How does a binder cover a patch of aromatic and aliphatic side chains while satisfying the charged and polar groups among them? That is the problem posed by this site on a NusG-like N-terminal domain-containing protein from a Psychroflexus species.

Target sequence, possibly a single domain: MKKILNLKVFWYALHTNSRAEKQVHERLQKQGYESFLPLMTTIKQWSDRKKKVVAPLISSFVFLQATPKDLLAVVKTQGVVGVFKAFRQTRHCSRR

Starting nanobody (VHH): QVQLQESGGGLVQAGGSLRLSCAASGSISSILLYGWYRQAPGKEREFVAAILDDGYTFYADSVKGRFTISRDNAKNTVYLQMNSLKPEDTAVYYCAVFDGGGGPRFYWGQGTQVTVSS

Folding the sequences together gives this model.
């Protein structure tokens, strides 16, 4: 039973060091994991020009889809503090 | 697709209270979290509060102890109870959801104006 569970993917919220969210996201992607960092892009007037400002929607968190086995490697990634929570897999599985 | 309908904004005096609501509809069975964000004039949009699918909550430091996020699963609605309002809470408040189904995405509401007069 538990061996089969290690093959299923789940969403996790990872707690990261402050201001390390983008680097953690990039490191996880480079390691081949499906990570998600929701960002908010705002165009601001900065002096005489406009600038895009991009920031995490939720500070210090990156979302990861992985197997429980993957977490051993994931938690060693620079900037990852730990696994905050595992989300239950939802019934709605459509990948639209 | 997720549709979000916000309500409850308005004008209130400092020290007062408002309750914002955000009703979610559409493909909502895979929502992992609901959140509230706000944007004041001339400022960046900022995080206010979030509630996860298991009821765990997060708050920005500036609103801790004054604001409470809650969820009514039967109505697919999230609430933001805002107490002890201050003029600096004046902003457009946005509901947002993180959907983990069909590829990860955030969906946003249109926003509701909250104005706190001194």
């Amino acid at each position: 039973m538990k061996k089969i569970l290690n093959l299923k993917v789940f969403w996790y919220a990872l707690h990261t060091n402050s201001r390390a969210e983008k680097q953690v996201h990039e490191r996880l992607q480079k390691q081949g994991y499906e990570s998600f960092l929701p960002l908010m892009t705002t165009i601001k007037q900065w002096s005489d020009r406009k600038k895009k400002v991009v920031a995490p929607l939720i500070s210090s968190f990156v979302f990861l889809q992985a197997t429980p086995k993957d977490l051993l490697a994931v938690v060693k990634t620079q900037g990852v503090v730990g696994v905050f929570k595992a989300f239950r897999q939802t019934r709605h599985c459509s990948r639209r | 697709q997720v549709q979000l309908q916000e309500s409850g904004g308005g004008l209130v005096q400092a020290g007062g209270s408002l309750r914002l609501s955000c009703a979610a509809s559409g493909s909502i069975s895979s929502i992992l979290l609901y959140g509230w964000y706000r944007q004041a004039p001339g400022k960046e949009r900022e995080f206010v509060a979030a509630i996860l699918d298991d009821g765990y909550t997060f708050y920005a430091d500036s609103v801790k102890g004054r604001f409470t996020i809650s969820r009514d699963n039967a109505k697919n609605t999230v609430y933001l109870q805002m107490n002890s309002l201050k003029p600096e809470d004046t902003a457009v408040y946005y509901c947002a959801v993180f959907d983990g189904g069909g590829g990860p995405r955030f969906y946003w509401g249109q926003g509701t104006q909250v104005t706190v007069s001194s």

All structures and binding outcomes here are predictions, with no affinity measurements behind them. Numbering is sequential along each chain, and residues belong to the binder unless marked as the target's. Each trial modifies the current lead, initially the starting nanobody, which has no reliable modelled pose.

## Trial 1: D54G and F106N

Q: What follows when D54G removes a charge from CDR2 and F106N makes a CDR3 position polar?

A: Predicted binding is weaker. The pose remains uncertain, so contacts cannot explain why.

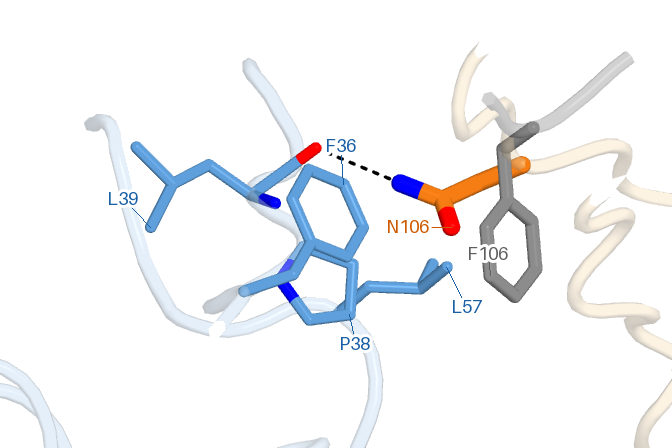
F106N near target F36, P38, L39 and L57, with the old side chain gray, the new one orange and target residues blue. In every panel, a dashed line is a polar contact in that particular model; the text goes by what most predictions agree on, which may be fewer bonds.

## Trial 2: L33F and D53T

Q: L33F adds a ring to CDR1, and D53T neutralizes a CDR2 acid. How does the pair fare?

A: It is disfavored by the calculation, again with no dependable pose to interpret.

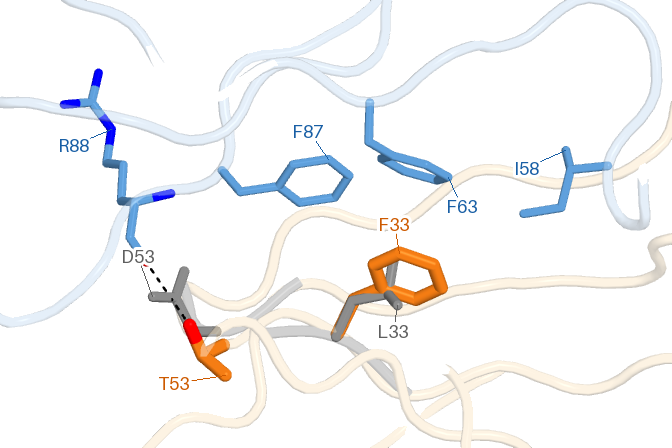
D53T and L33F near target I58, F63, F87 and R88, with the old binder laid onto the new pose.

## Trial 3: S30H and L32Y

Q: What if S30H and L32Y bring polar rings into CDR1?

A: The change is computed to be unfavorable. Placement is still unresolved, and the starting nanobody stays.

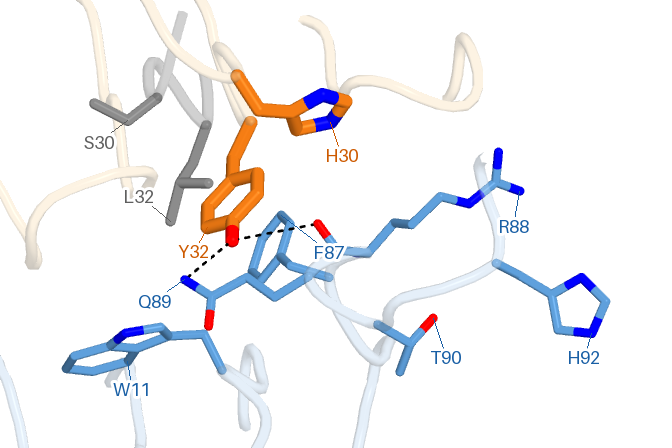
L32Y and S30H near target W11, F87, R88 and Q89.

## Trial 4: I28T and L52F

Q: I28T makes CDR1 more polar, while L52F makes a CDR2 side chain aromatic. What happens?

A: Predicted binding is stronger, and this becomes the current lead. A pose emerges with F52 against target F84, K85 and F87, while T28 makes no lasting contact. Aromatic packing is the likely gain, though neither substitution is tested alone.

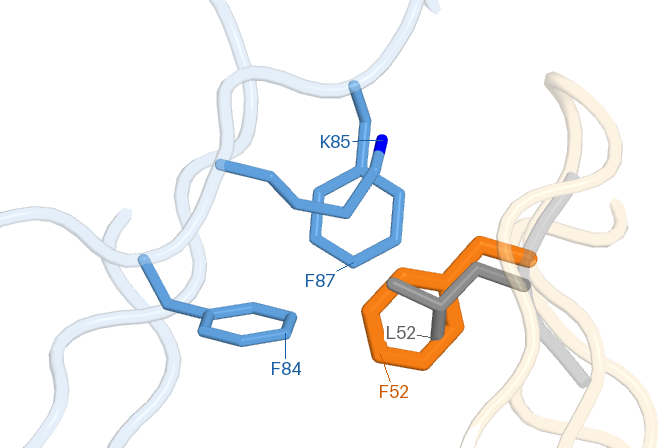
L52F beside target F84, K85 and F87.

## Trial 5: D54G and G103S

Q: D54 forms a salt bridge with target K85, and G103 in CDR3 has no regular partner. What do D54G and G103S do?

A: Predicted binding is about the same, so neither is kept. G54 only grazes target K85, S103 stays free, and L33 leaves target F63. The salt bridge appears dispensable.

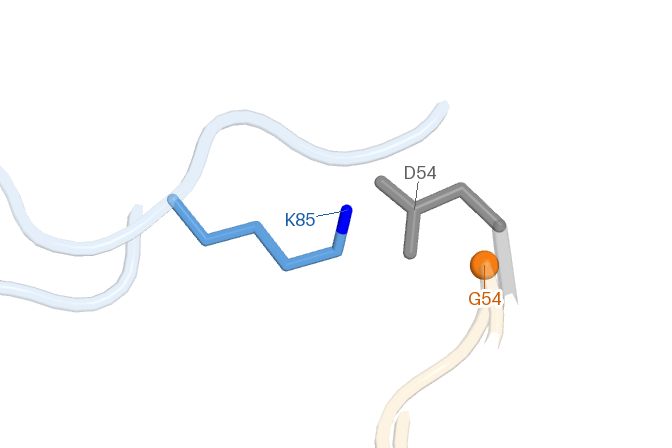
D54G beside target K85.

## Trial 6: S29H and P104W

Q: S29 in CDR1 has no stable contact, while P104 in CDR3 rests on target W11 and F36. How do S29H and P104W fare?

A: They are strongly disfavored by the calculation, and the pose becomes uncertain. Proline may shape the loop and fit where tryptophan cannot.

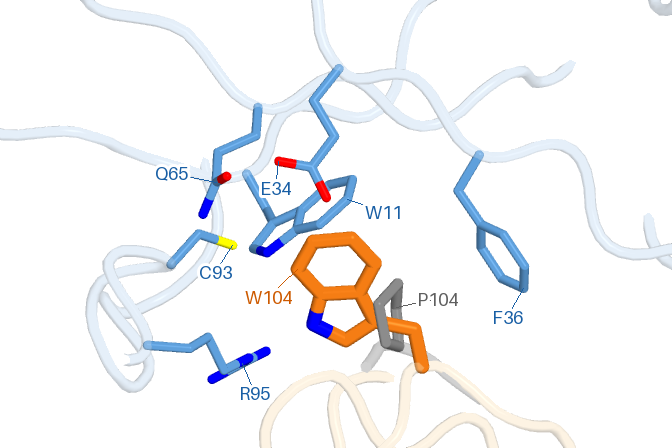
P104W near target W11, E34, F36 and Q65.

## Trial 7: D99S and F106N

Q: In CDR3, D99 has no consistent partner, and F106 lies against target F36, P38 and L57. What comes of D99S with F106N?

A: The design is predicted to bind far more tightly and becomes the current lead. N106 hydrogen-bonds to the backbone of target L39, while S99 stays free. Framework Y37 and R45 gain packing on target M40 and T42, respectively, and F52 reaches target F63. Meanwhile, L33 leaves target F63, F98 leaves target F36, and G100 loses its hydrogen bond to target W11.

An amide suits exposed strand backbone, but removing the acid may also help. F106N is part of the disfavored pair in trial 1, so context probably matters.

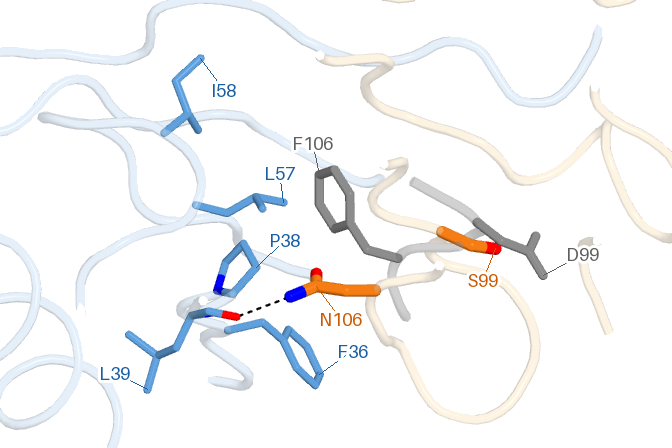
F106N and D99S with target F36, P38, L39 and L57.

## Trial 8: L33R and N106M

Q: L33 touches target I58, and N106 bonds to the target L39 backbone. What about L33R with N106M?

A: Predicted binding is much weaker, with no trustworthy pose. Methionine cannot reproduce the amide's hydrogen bond, and arginine may bury a charge.

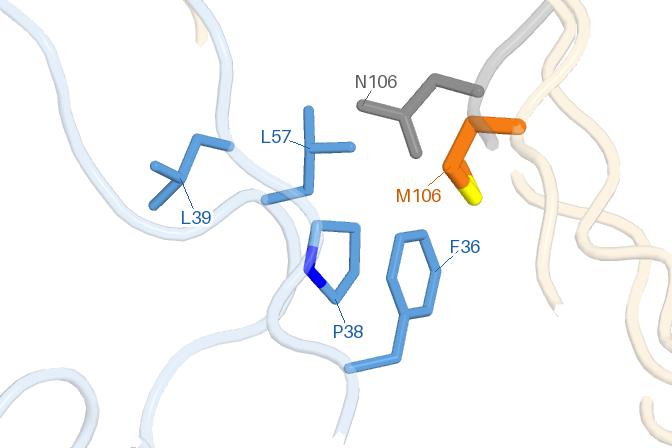
N106M near target F36, P38, L39 and L57.

## Trial 9: L32D and A50L

Q: L32 sits among target W11, F63 and F87, and A50 in CDR2 brushes target I58. What follows from L32D and A50L?

A: The pair is computed to be highly unfavorable, leaving placement unclear. Stripping water from a carboxylate among rings is probably costly, and L50 may crowd the interface.

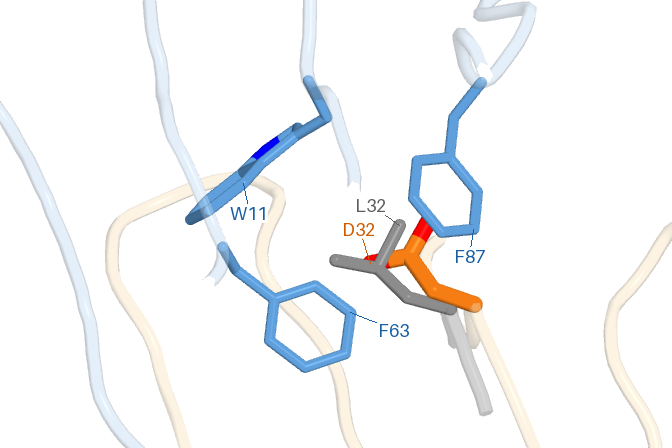
L32D near target W11, F63 and F87, with the variant laid onto the earlier design's pose.

## Trial 10: Y56L and F98Y

Q: Y56 in CDR2 leans on target F84, and F98 in CDR3 meets target W11, P38 and F63. How do Y56L and F98Y compare?

A: Predicted binding is far weaker, and no clear pose remains. The added hydroxyl at 98 may lack a partner, though losing the ring at 56 could contribute.

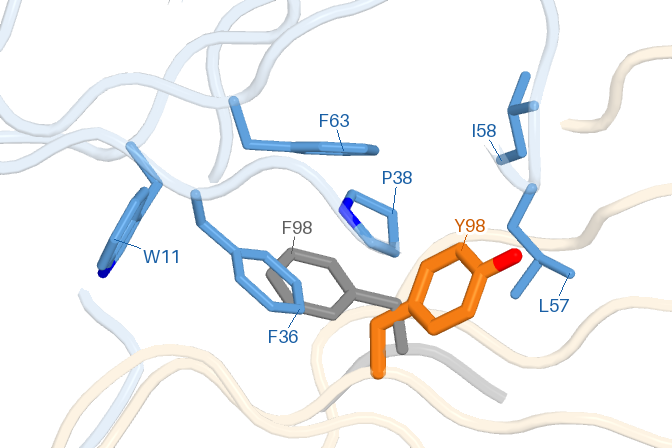
F98Y near target W11, F36, P38 and F63.

## Trial 11: L32I and P104Y

Q: L32 contacts target W11, F63 and F87, and P104 contacts target W11 and F36. What do L32I and P104Y bring?

A: The variant is predicted to bind much more weakly and cannot be placed reliably. The parallel with trial 6 implicates losing proline, but isoleucine's branching might also fit poorly.

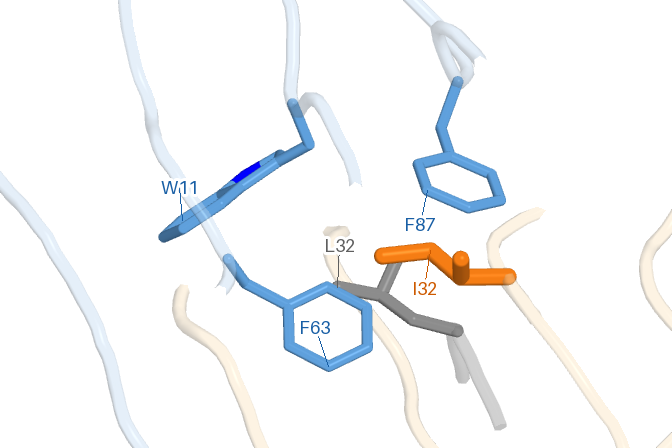
L32I near target W11, F63 and F87.

## Trial 12: F52L and F58Y

Q: In CDR2, F52 spans target F61, F63, F84, K85 and F87, while F58 covers target I58, F61 and F84. What happens with F52L and F58Y?

A: The calculation strongly disfavors them. L52 retains only target K85, and Y58 loses target I58. L33 regains target F63, but D54 stops packing against target K85. Leucine seems too small to span the aromatic cluster.

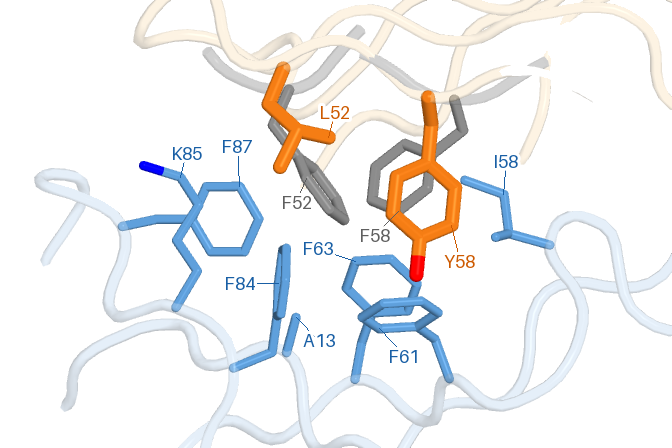
F52L and F58Y among target I58, F61, F63, F84, K85 and F87.

## Trial 13: Y56H and F58L

Q: Y56 and F58 share target F84, with F58 also on target I58 and F61. How do Y56H and F58L fare?

A: Predicted binding is essentially unchanged, and the current lead stays. H56 keeps target F84, L58 keeps target I58 and F61, and F52 gains target I58. Both positions seem to have some latitude.

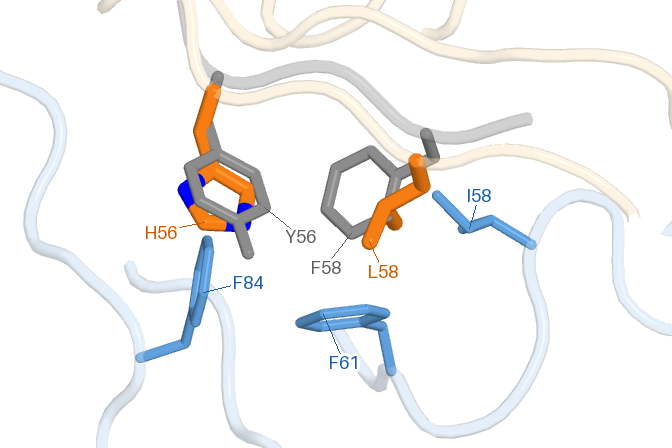
F58L and Y56H beside target I58, F61 and F84.

## Trial 14: D54G and G100R

Q: D54 packs and pairs its charge with target K85, and G100 in CDR3 skims target W11. What results from D54G with G100R?

A: Predicted binding is much weaker. R100 lies on target W11 and the pose shifts. F47 gains target I58, but R45 loses target T42, and target K85 loses its F52 packing and D53 salt bridge. Since D54G is tolerated in trial 5, arginine's bulk is the likelier cause.

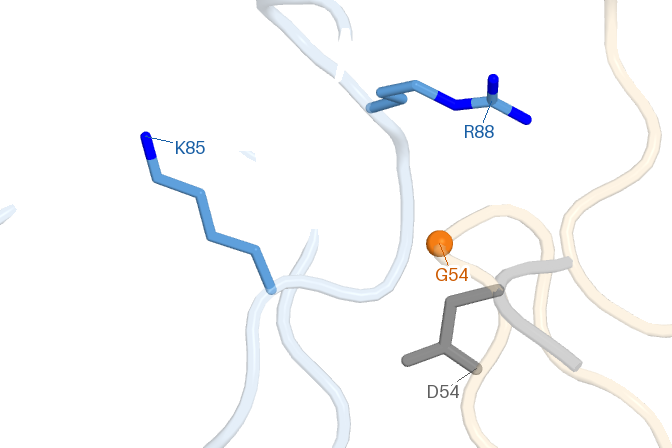
D54G near target K85 and R88.

## Trial 15: D54G and G103S

Q: D54 still pairs with target K85, and G103 remains unengaged. What do D54G and G103S do with S99 and N106 now present?

A: They are favored by the calculation and join the current lead. G54 hardly meets target K85, and S103 has no steady partner. D53 trades its salt bridge with target K85 for a backbone hydrogen bond and also bonds to target Q89, while L33 regains target F63. Glycine may let CDR2 settle differently in this background.

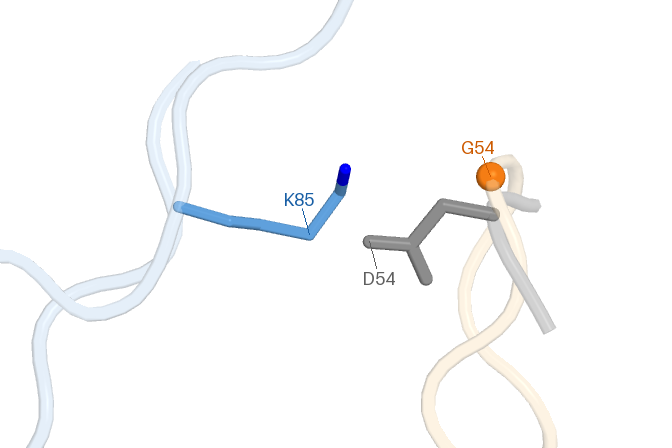
D54G beside target K85.

## Trial 16: F52L and S103D

Q: F52 now reaches target A13, I58, F61, F63, F84, K85 and F87, while S103 is free. What about F52L with S103D?

A: The pair is computed to be very unfavorable. L52 keeps just target F63 and F84, and S29, I31 and L32 lose their contacts with target Q89. The missing ring probably matters, though the new charge could too.

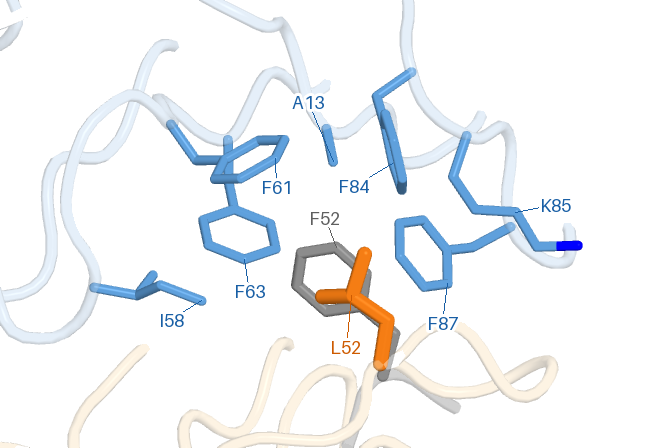
F52L among target A13, I58, F61, F63, F84, K85 and F87.

## Trial 17: F52L and N106F

Q: F52 fills the same cluster, and N106 bonds to the target L39 backbone. What if F52L and N106F restore the starting residues?

A: The design is predicted to bind far more weakly. L52 holds only target F84, and F106 rests on target P38 and L57 without the hydrogen bond. S29 and I31 release target Q89, and L32 leaves target F63. The new packing apparently cannot repay these losses.

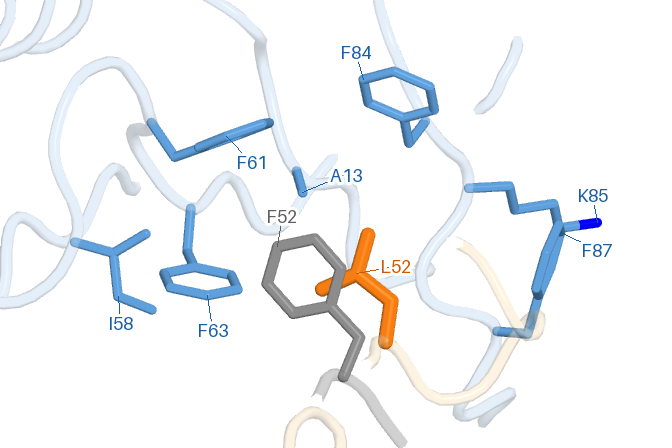
F52L with target A13, I58, F61, F63, F84, K85 and F87.

## What the target wants

The best design overall comes from trial 15. It carries I28T, L52F, D54G, D99S, G103S and F106N, has a confidently modelled interface, and is predicted to bind far more tightly than the start.

Final sequence: QVQLQESGGGLVQAGGSLRLSCAASGSTSSILLYGWYRQAPGKEREFVAAIFDGGYTFYADSVKGRFTISRDNAKNTVYLQMNSLKPEDTAVYYCAVFSGGGSPRNYWGQGTQVTVSS

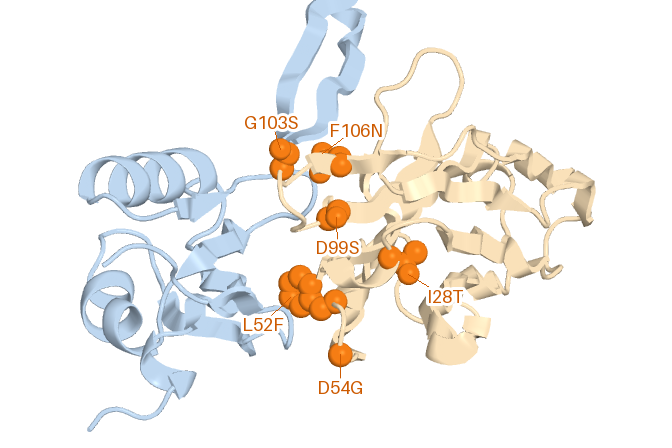
The final complex, with the target pale blue, the binder pale orange and side chains that differ from the start as orange spheres.

The predictions favor a hydrophobic center, with phenylalanine at 52 spanning target F61, F63, F84 and F87, and with L32, F98 and P104 around target W11. L33, Y56 and F58 extend the packing, although histidine at 56 with leucine at 58 is tolerated. Framework Y37 and W108 cover target M40 and L57.

Around that center, they favor hydrogen bonds: N106 to the target L39 backbone, G100 to target W11, and D53 and the CDR1 backbone to target Q89. A salt bridge from position 54 appears unnecessary.

They disfavor designs with leucine at 52, charge at 32 or 33, tyrosine at 98, bulky residues at 100 or 104, or a nonpolar replacement for N106. Because substitutions come in pairs throughout, each single-position preference remains an inference.